Mutations in a minibinder against a PqqD family protein

Target, a PqqD family protein from Alphaproteobacteria: MSPSASTHTPGPGRPVRLPIGKLPFVGVRRDGQLGFWVLPPQAEDADLRLAGRTYAAWFLLYAEVNGQAAARDLLDRIEREMPSRYARLDRAFLAEIGDRGYALSAA

Starting binder: SRERYRREVVAFAREFGGEFGIPSDVVEAAIAEVLEEVDGLYNPRHPARQQSRSQEVIARVLRRNLREARRR

Backbone model:
């Protein structure tokens, strides 16, 4: 039996909780803390550039739903946790969101 | 099977559309476009690649449809 029916509706008057934990690159780090660039293991033959663009598509959806300020905050958190062990994936992610106007933080 | 793949794509789009609070009419319109784009992605020999490509399509098409709905 599938457990897919376990969704909950937040009560009235509560802040809308962002589904940040549903993003494929958000997860629990080894220290038990929430991480914002926790990549699942990639298959040996994985197309790392495609994976990076895939994660970028989810970031951009997050940005569209939650607004620019929330997206900037998330990107700042992602950048602090880079690099992952998958440099080609990281670069593809950053390139794709950069094409959509999300640049890395500059001095 | 291809039919199972299509059902899984639809279920995924609905689940994540709902989790992100995207209006159901936007999600349903996006699903029609998603199914057209993923038709050629079915590849049971490479399921991880298939999944990654279809998830990219889902996210991109949902975003496009949400942007278009907000412009109206």
């Amino acid at each position: 039996m599938s457990p897919s029916a376990s969704t909950h509706t937040p009560g009235p008057g509560r802040p809308v909780r962002l589904p940040i934990g549903k993003l494929p690159f958000v997860g629990v780090r080894r220290d038990g803390q929430l991480g914002f660039w926790v990549l699942p293991p990639q298959a040996e033959d994985a197309d790392l550039r495609l994976a990076g663009r895939t994660y970028a598509a989810w970031f951009l959806l997050y940005a569209e739903v939650n607004g620019q300020a929330a997206a900037r905050d998330l990107l700042d958190r992602i950048e602090r946790e880079m690099p992952s062990r998958y440099a080609r994936l990281d670069r593809a992610f950053l390139a794709e969101i950069g094409d959509r106007g999300y640049a890395l933080s500059a001095a | 099977s291809r039919e199972r793949y299509r059902r899984e794509v639809v279920a995924f789009a609905r689940e994540f559309g709902g989790e992100f609070g995207i209006p159901s009419d936007v999600v349903e319109a996006a699903i029609a476009e998603v199914l057209e784009e993923v038709d050629g992605l079915y590849n049971p020999r490479h399921p991880a690649r298939q999944q990654s490509r279809s998830q990219e399509v889902i996210a991109r098409v949902l975003r496009r449809n949400l942007r278009e709905a907000r412009r109206r």

The structures and binding outcomes here are all predictions, with no affinity measurements behind them.

1. R70Y is expected to hurt binding relative to the starting design, which remains the running best. On binder helix 3, R70 forms a salt bridge with target E64 and hydrogen bonds to its backbone. Tyrosine has no positive charge to offer, a likely cost, though the mutant cannot be placed reliably on the target.

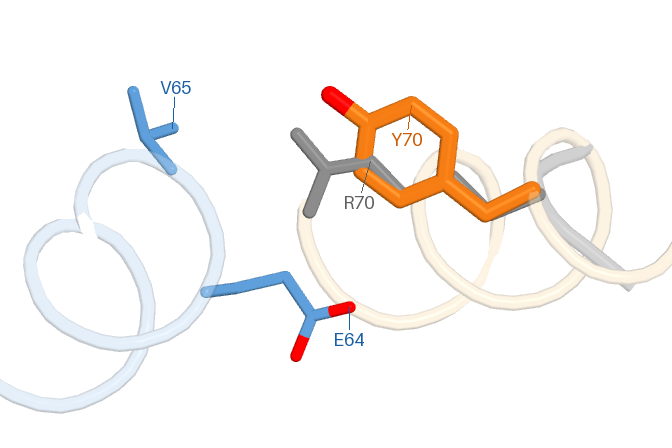
R70Y overlaid on the starting design's pose, with the old side chain gray, the new one orange, and target E64 and V65 blue. Only one of the repeated predictions is pictured each time, with dashes for its possible hydrogen bonds; the text counts only contacts that most of the models share.

2. With F20H, predicted binding is reduced. F20, on binder helix 1, rests against target P19 and W58, while the histidine design has no dependable docked structure. A smaller, more polar ring probably suits these nonpolar neighbours less well.

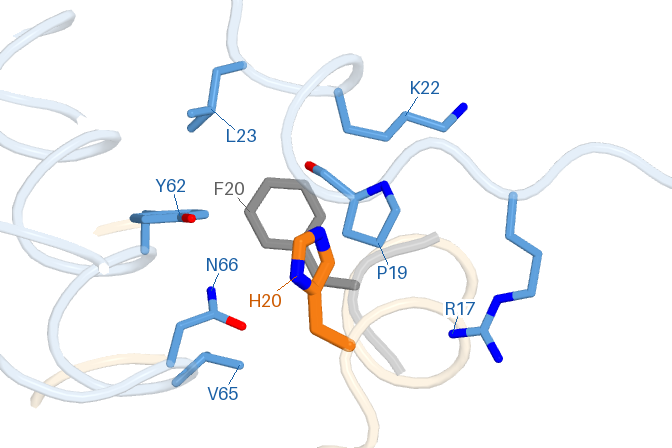
F20H among target residues including P19, K22, Y62 and V65.

3. F12G also reduces predicted binding. The ring of binder F12, on helix 1, lies against target W58. Glycine removes that ring and tends to destabilize helices. Either effect could matter, but the mutant complex is too uncertain to distinguish them.

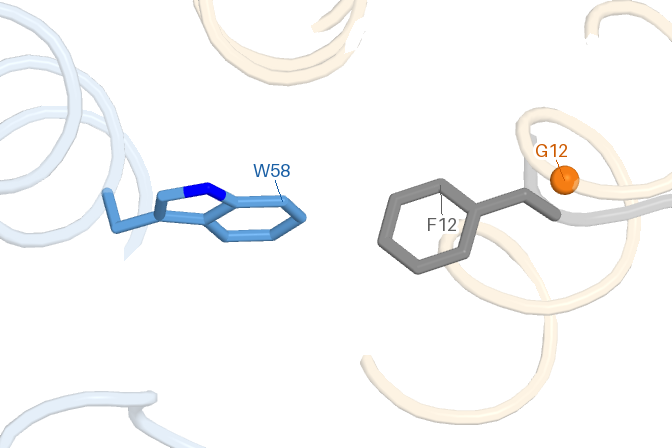
F12G beside target W58.

4. R63D is expected to hurt. R63, on binder helix 3, runs along target L60, L61 and E64, close to the like charge of target R100. Aspartate might complement R100, but it is short and could repel E64. This remains an inference, as no trustworthy binding mode emerges.

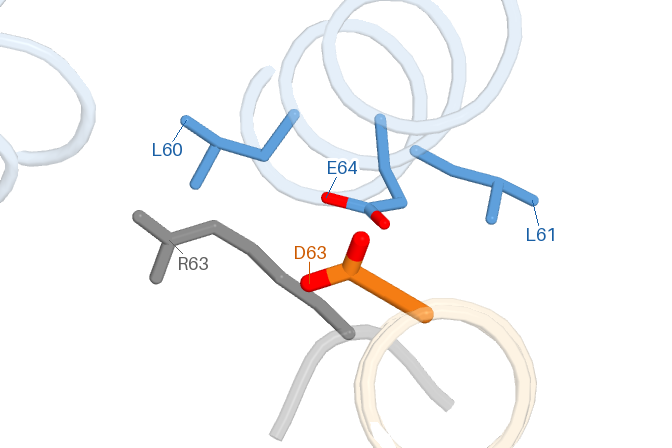
R63D with target L60, L61 and E64.

5. Predicted binding is reduced by R67N. Binder R67, on helix 3, both touches target E64 and forms a salt bridge with it. The mutant's placement is unresolved, but a short, neutral asparagine cannot keep that charge pairing, which may explain the loss.

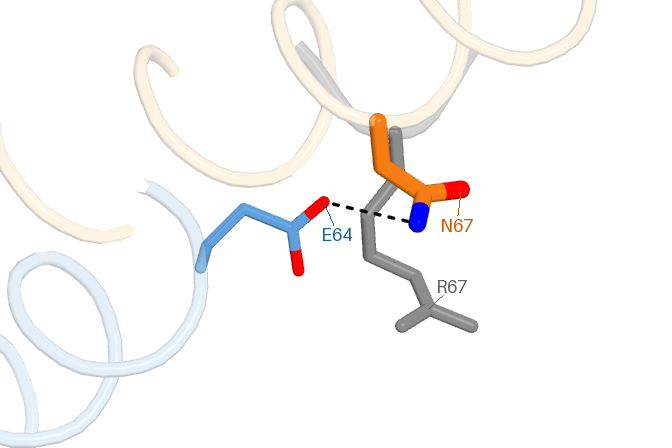
R67N next to target E64.

6. R63M is expected to hurt as well. Methionine could in principle preserve binder R63's packing against target L60 and L61 while removing the charge near target R100, yet the design finds no convincing orientation. A long nonpolar chain seems not to be enough here.

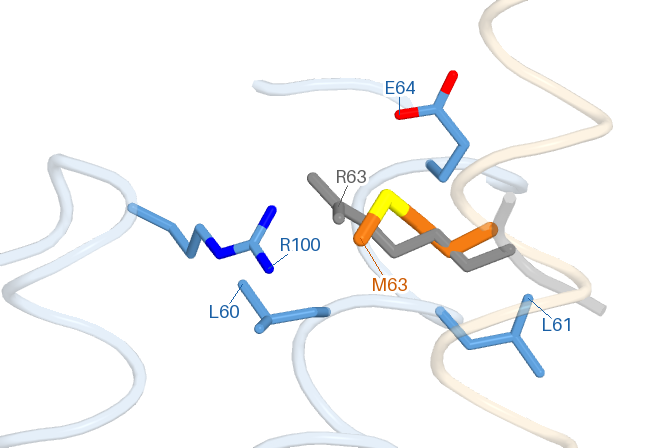
R63M with target L60, L61, E64 and R100.

7. L62M probably reduces predicted binding. Binder L62, on helix 3, sits against target L61, whereas methionine makes no consistent contact with the target. Both are hydrophobic, so the branched, less flexible shape of leucine may be what holds this contact.

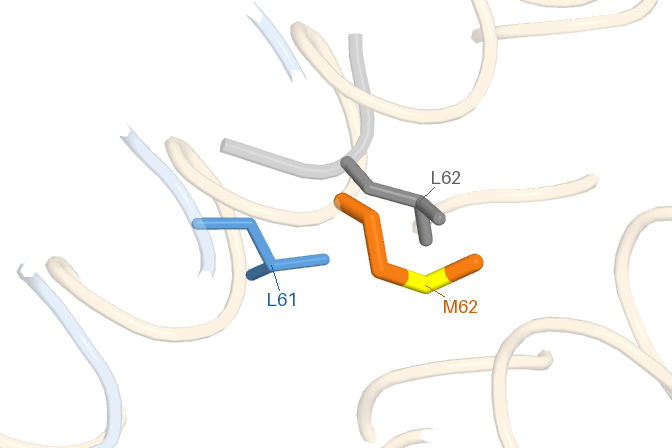
L62M beside target L61.

8. With R63N, predicted binding is sharply reduced. No reliable complex shows what becomes of binder R63's contacts with target L60, L61 and E64. Asparagine, like aspartate and methionine, lacks arginine's combination of reach and positive charge, although the contacts do not explain why this loss is so large.

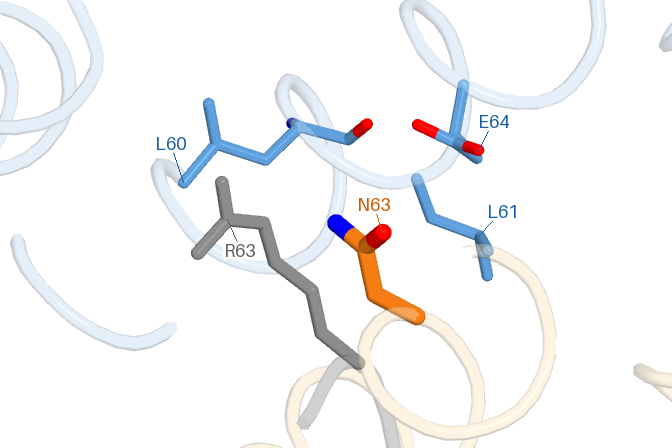
R63N with target L60, L61 and E64.

9. S52F greatly improves predicted binding, and this design becomes the running best. On binder helix 3, serine hydrogen bonds to target T54 through both side chain and backbone. Phenylalanine keeps the backbone bond and settles against target Q42, A43, A46, L50, A51, T54 and Y55. Covering this largely nonpolar patch appears to be worth much more than the serine hydroxyl's bond.

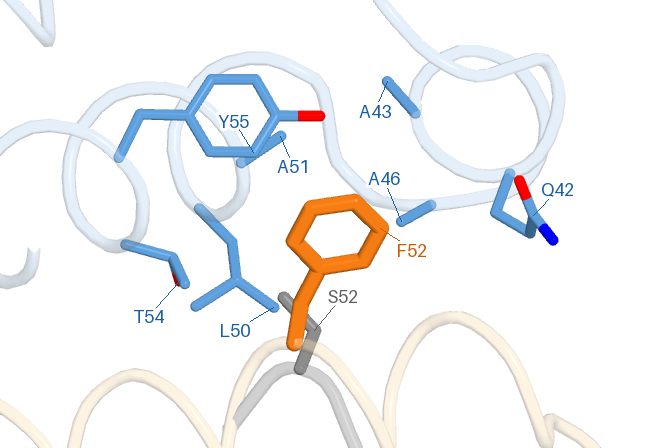
S52F amid target Q42, A43, A46, L50, A51, T54 and Y55.

10. Added to the S52F design, A59W is expected to hurt badly. Binder A59, on helix 3, faces target A57 and W58. Tryptophan also reaches target L61, but binder L62 loses its contact there, and binder E56 trades packing against target T54 for a salt bridge with target R53. The bulky indole may be displacing its neighbours.

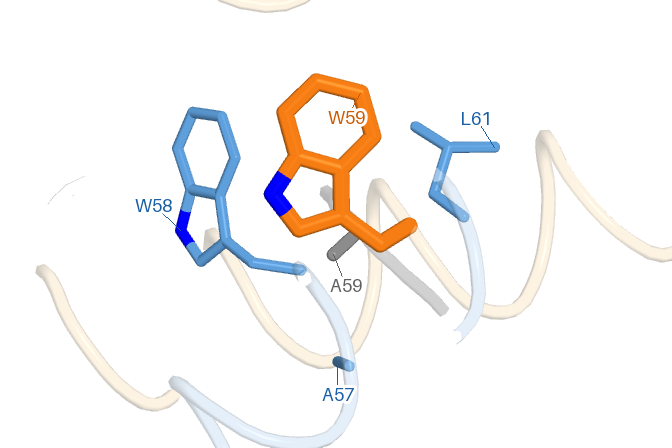
A59W with target A57, W58 and L61.

11. E19Y leaves predicted binding about unchanged and is not kept. Binder E19, on helix 1, only grazes target V16 and K22. Tyrosine lies against K22, and binder F20 gains contact with target V65, but the added packing brings no clear benefit.

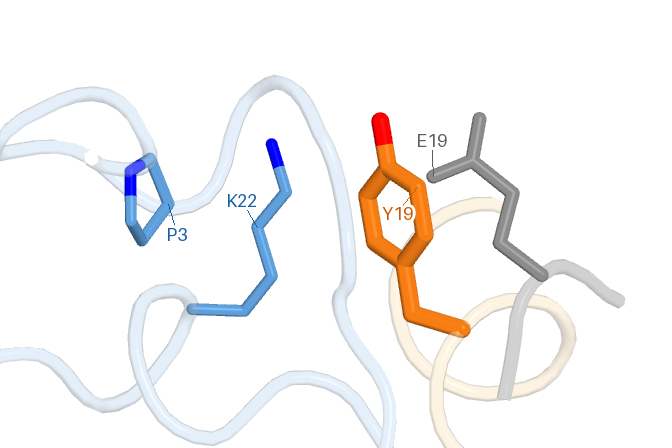
E19Y with target P3 and K22.

12. Predicted binding is essentially unchanged by R53E, so the running best stands. At this position on binder helix 3, both arginine and glutamate lean on target L50. That contact presumably uses the hydrocarbon part of each side chain, making the terminal charge unimportant.

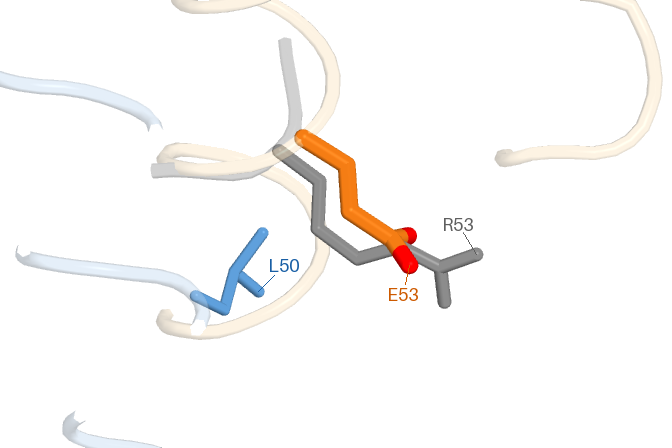
Binder mutation R53E beside target L50.

13. F16M is expected to help, making S52F+F16M the running best. Binder F16, on helix 1, contacts target W58; methionine retains that contact and also meets target K22. Its flexible chain may fit between the indole and the lysine's hydrocarbon stem more easily than a rigid ring does.

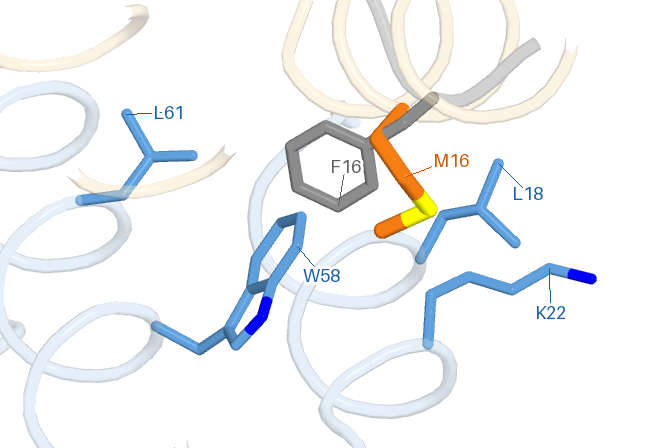
F16M with target L18, K22, W58 and L61.

14. With E19F, predicted binding stays about level, and the mutation is dropped. Either side chain at binder position 19 touches target K22, and elsewhere binder E56 gains a salt bridge with target R53. As with tyrosine, an aromatic ring seems to add little here.

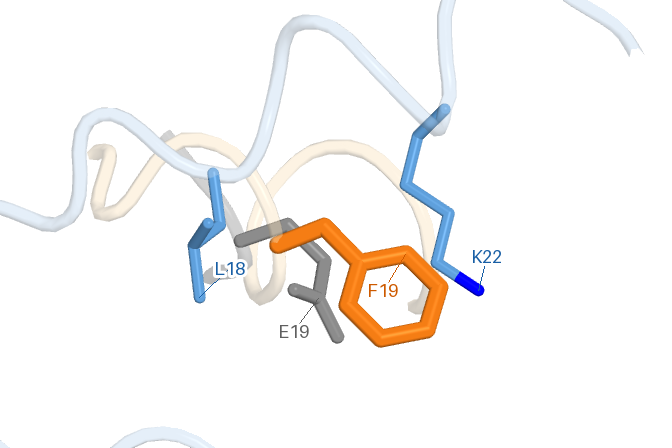
E19F with target L18 and K22.

15. R49M reduces predicted binding. On binder helix 3, R49 forms a salt bridge with D47 in a target loop, which methionine replaces with packing against target D47 and L50. Binder F52 gains target P40 but loses target Y55, and binder R70 gains a salt bridge with target E64. The lost charge pair and altered F52 packing plausibly outweigh the gains.

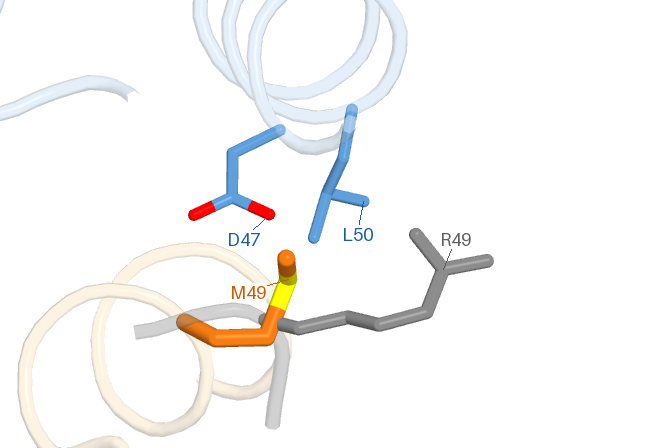
R49M with target D47 and L50.

16. R67H is expected to make little difference and is not carried forward. In the running best, binder R67 simply rests against target E64; histidine does so too and adds a hydrogen bond, while binder F52 picks up target A43. That bond may compensate for losing arginine. R67N was made on a different background, so the two are not directly comparable.

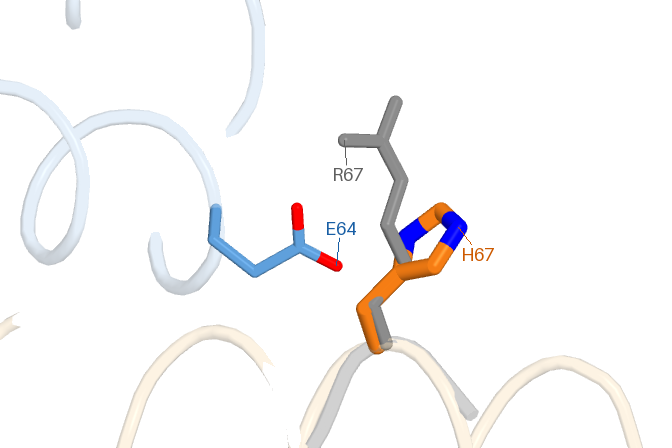
R67H next to target E64.

17. Predicted binding is improved by A59L, which joins the running best. Like alanine, leucine contacts target A57 and W58, probably filling the space more fully without tryptophan's bulk. Binder Q55 now hydrogen bonds to target W58 through its side chain instead of its backbone, and binder E56 meets target R53. The gain comes even though binder M16 loses target K22, binder I58 loses target W58, and binder R53 approaches the like charge of target R53.

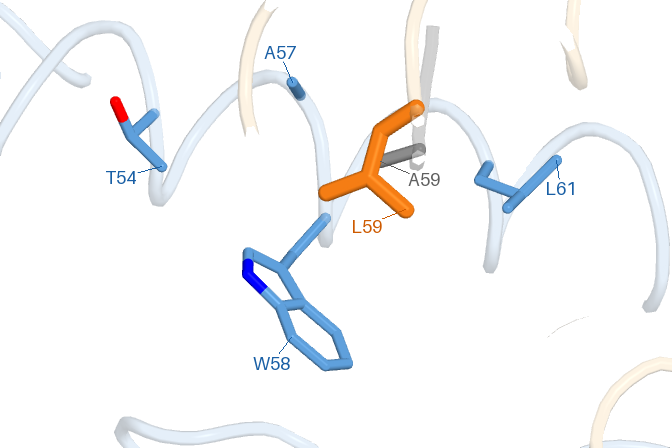
A59L with target T54, A57, W58 and L61.

18. On the S52F+F16M+A59L background, R63M is again expected to hurt. Methionine keeps arginine's contacts with target L60 and E64, and salt bridges appear from binder E15 to target K22 and from binder R70 to target E64. These contacts do not account for the decline.

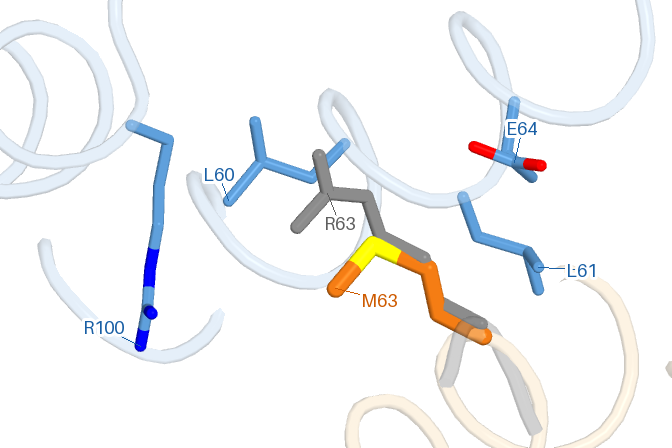
R63M alongside target L60, L61, E64 and R100.

19. L59F reduces predicted binding, so leucine stays. Phenylalanine extends beyond target A57 and W58 to L61, as tryptophan does. Binder Q55 gains contact with target T54, and binder R53 and R60 no longer sit near target R53. However, binder R60 loses its salt bridge with target E96, and binder R63 nears target R100. An aromatic ring may be large enough to shift helix 3 unfavorably.

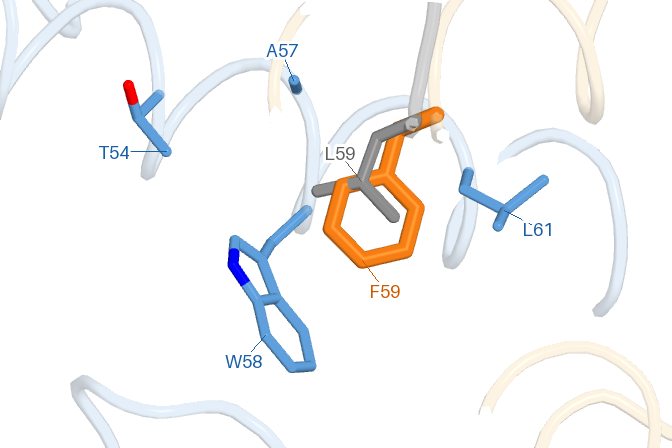
L59F with target T54, A57, W58 and L61.

The best design overall is F16M+S52F+A59L, with a confidently modelled interface and predicted binding greatly improved over the start: SRERYRREVVAFAREMGGEFGIPSDVVEAAIAEVLEEVDGLYNPRHPARQQFRSQEVILRVLRRNLREARRR

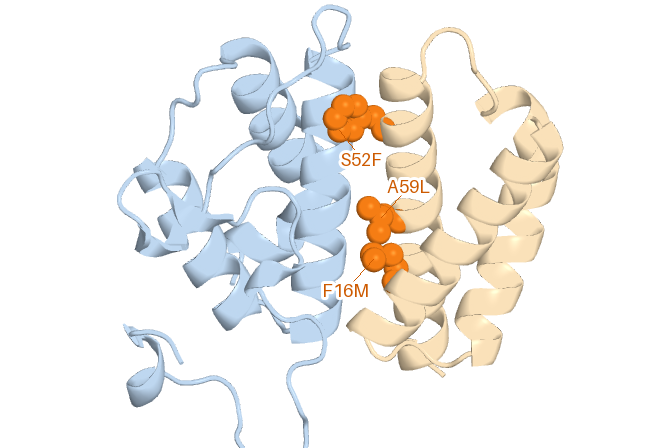
The final complex, with the target pale blue, the binder pale orange, and the side chains of F16M+S52F+A59L as orange spheres.

The predictions favor a binder that covers the target helix from L50 to V65 with well-fitted hydrophobic side chains. The largest gain comes from phenylalanine at binder position 52, against target L50, A51, T54 and Y55. Around target W58, the preferred binder residues are phenylalanine at 12, flexible methionine at 16 and medium-sized leucine at 59. Binder F20 extends the nonpolar surface, meeting target L18, L61, Y62 and V65 in the final model, and binder L62 is probably worth keeping.

Around that core, the predictions favor arginine at binder position 49, near target D47, and at 63 and 70, near target E64. Binder position 67 accepts arginine or histidine, while 19 tolerates aromatic rings and 53 a charge reversal. The binder changes to avoid are aromatic bulk at 59, glycine at 12, histidine at 20, methionine at 49, asparagine at 67, tyrosine at 70, and aspartate, asparagine or methionine at 63.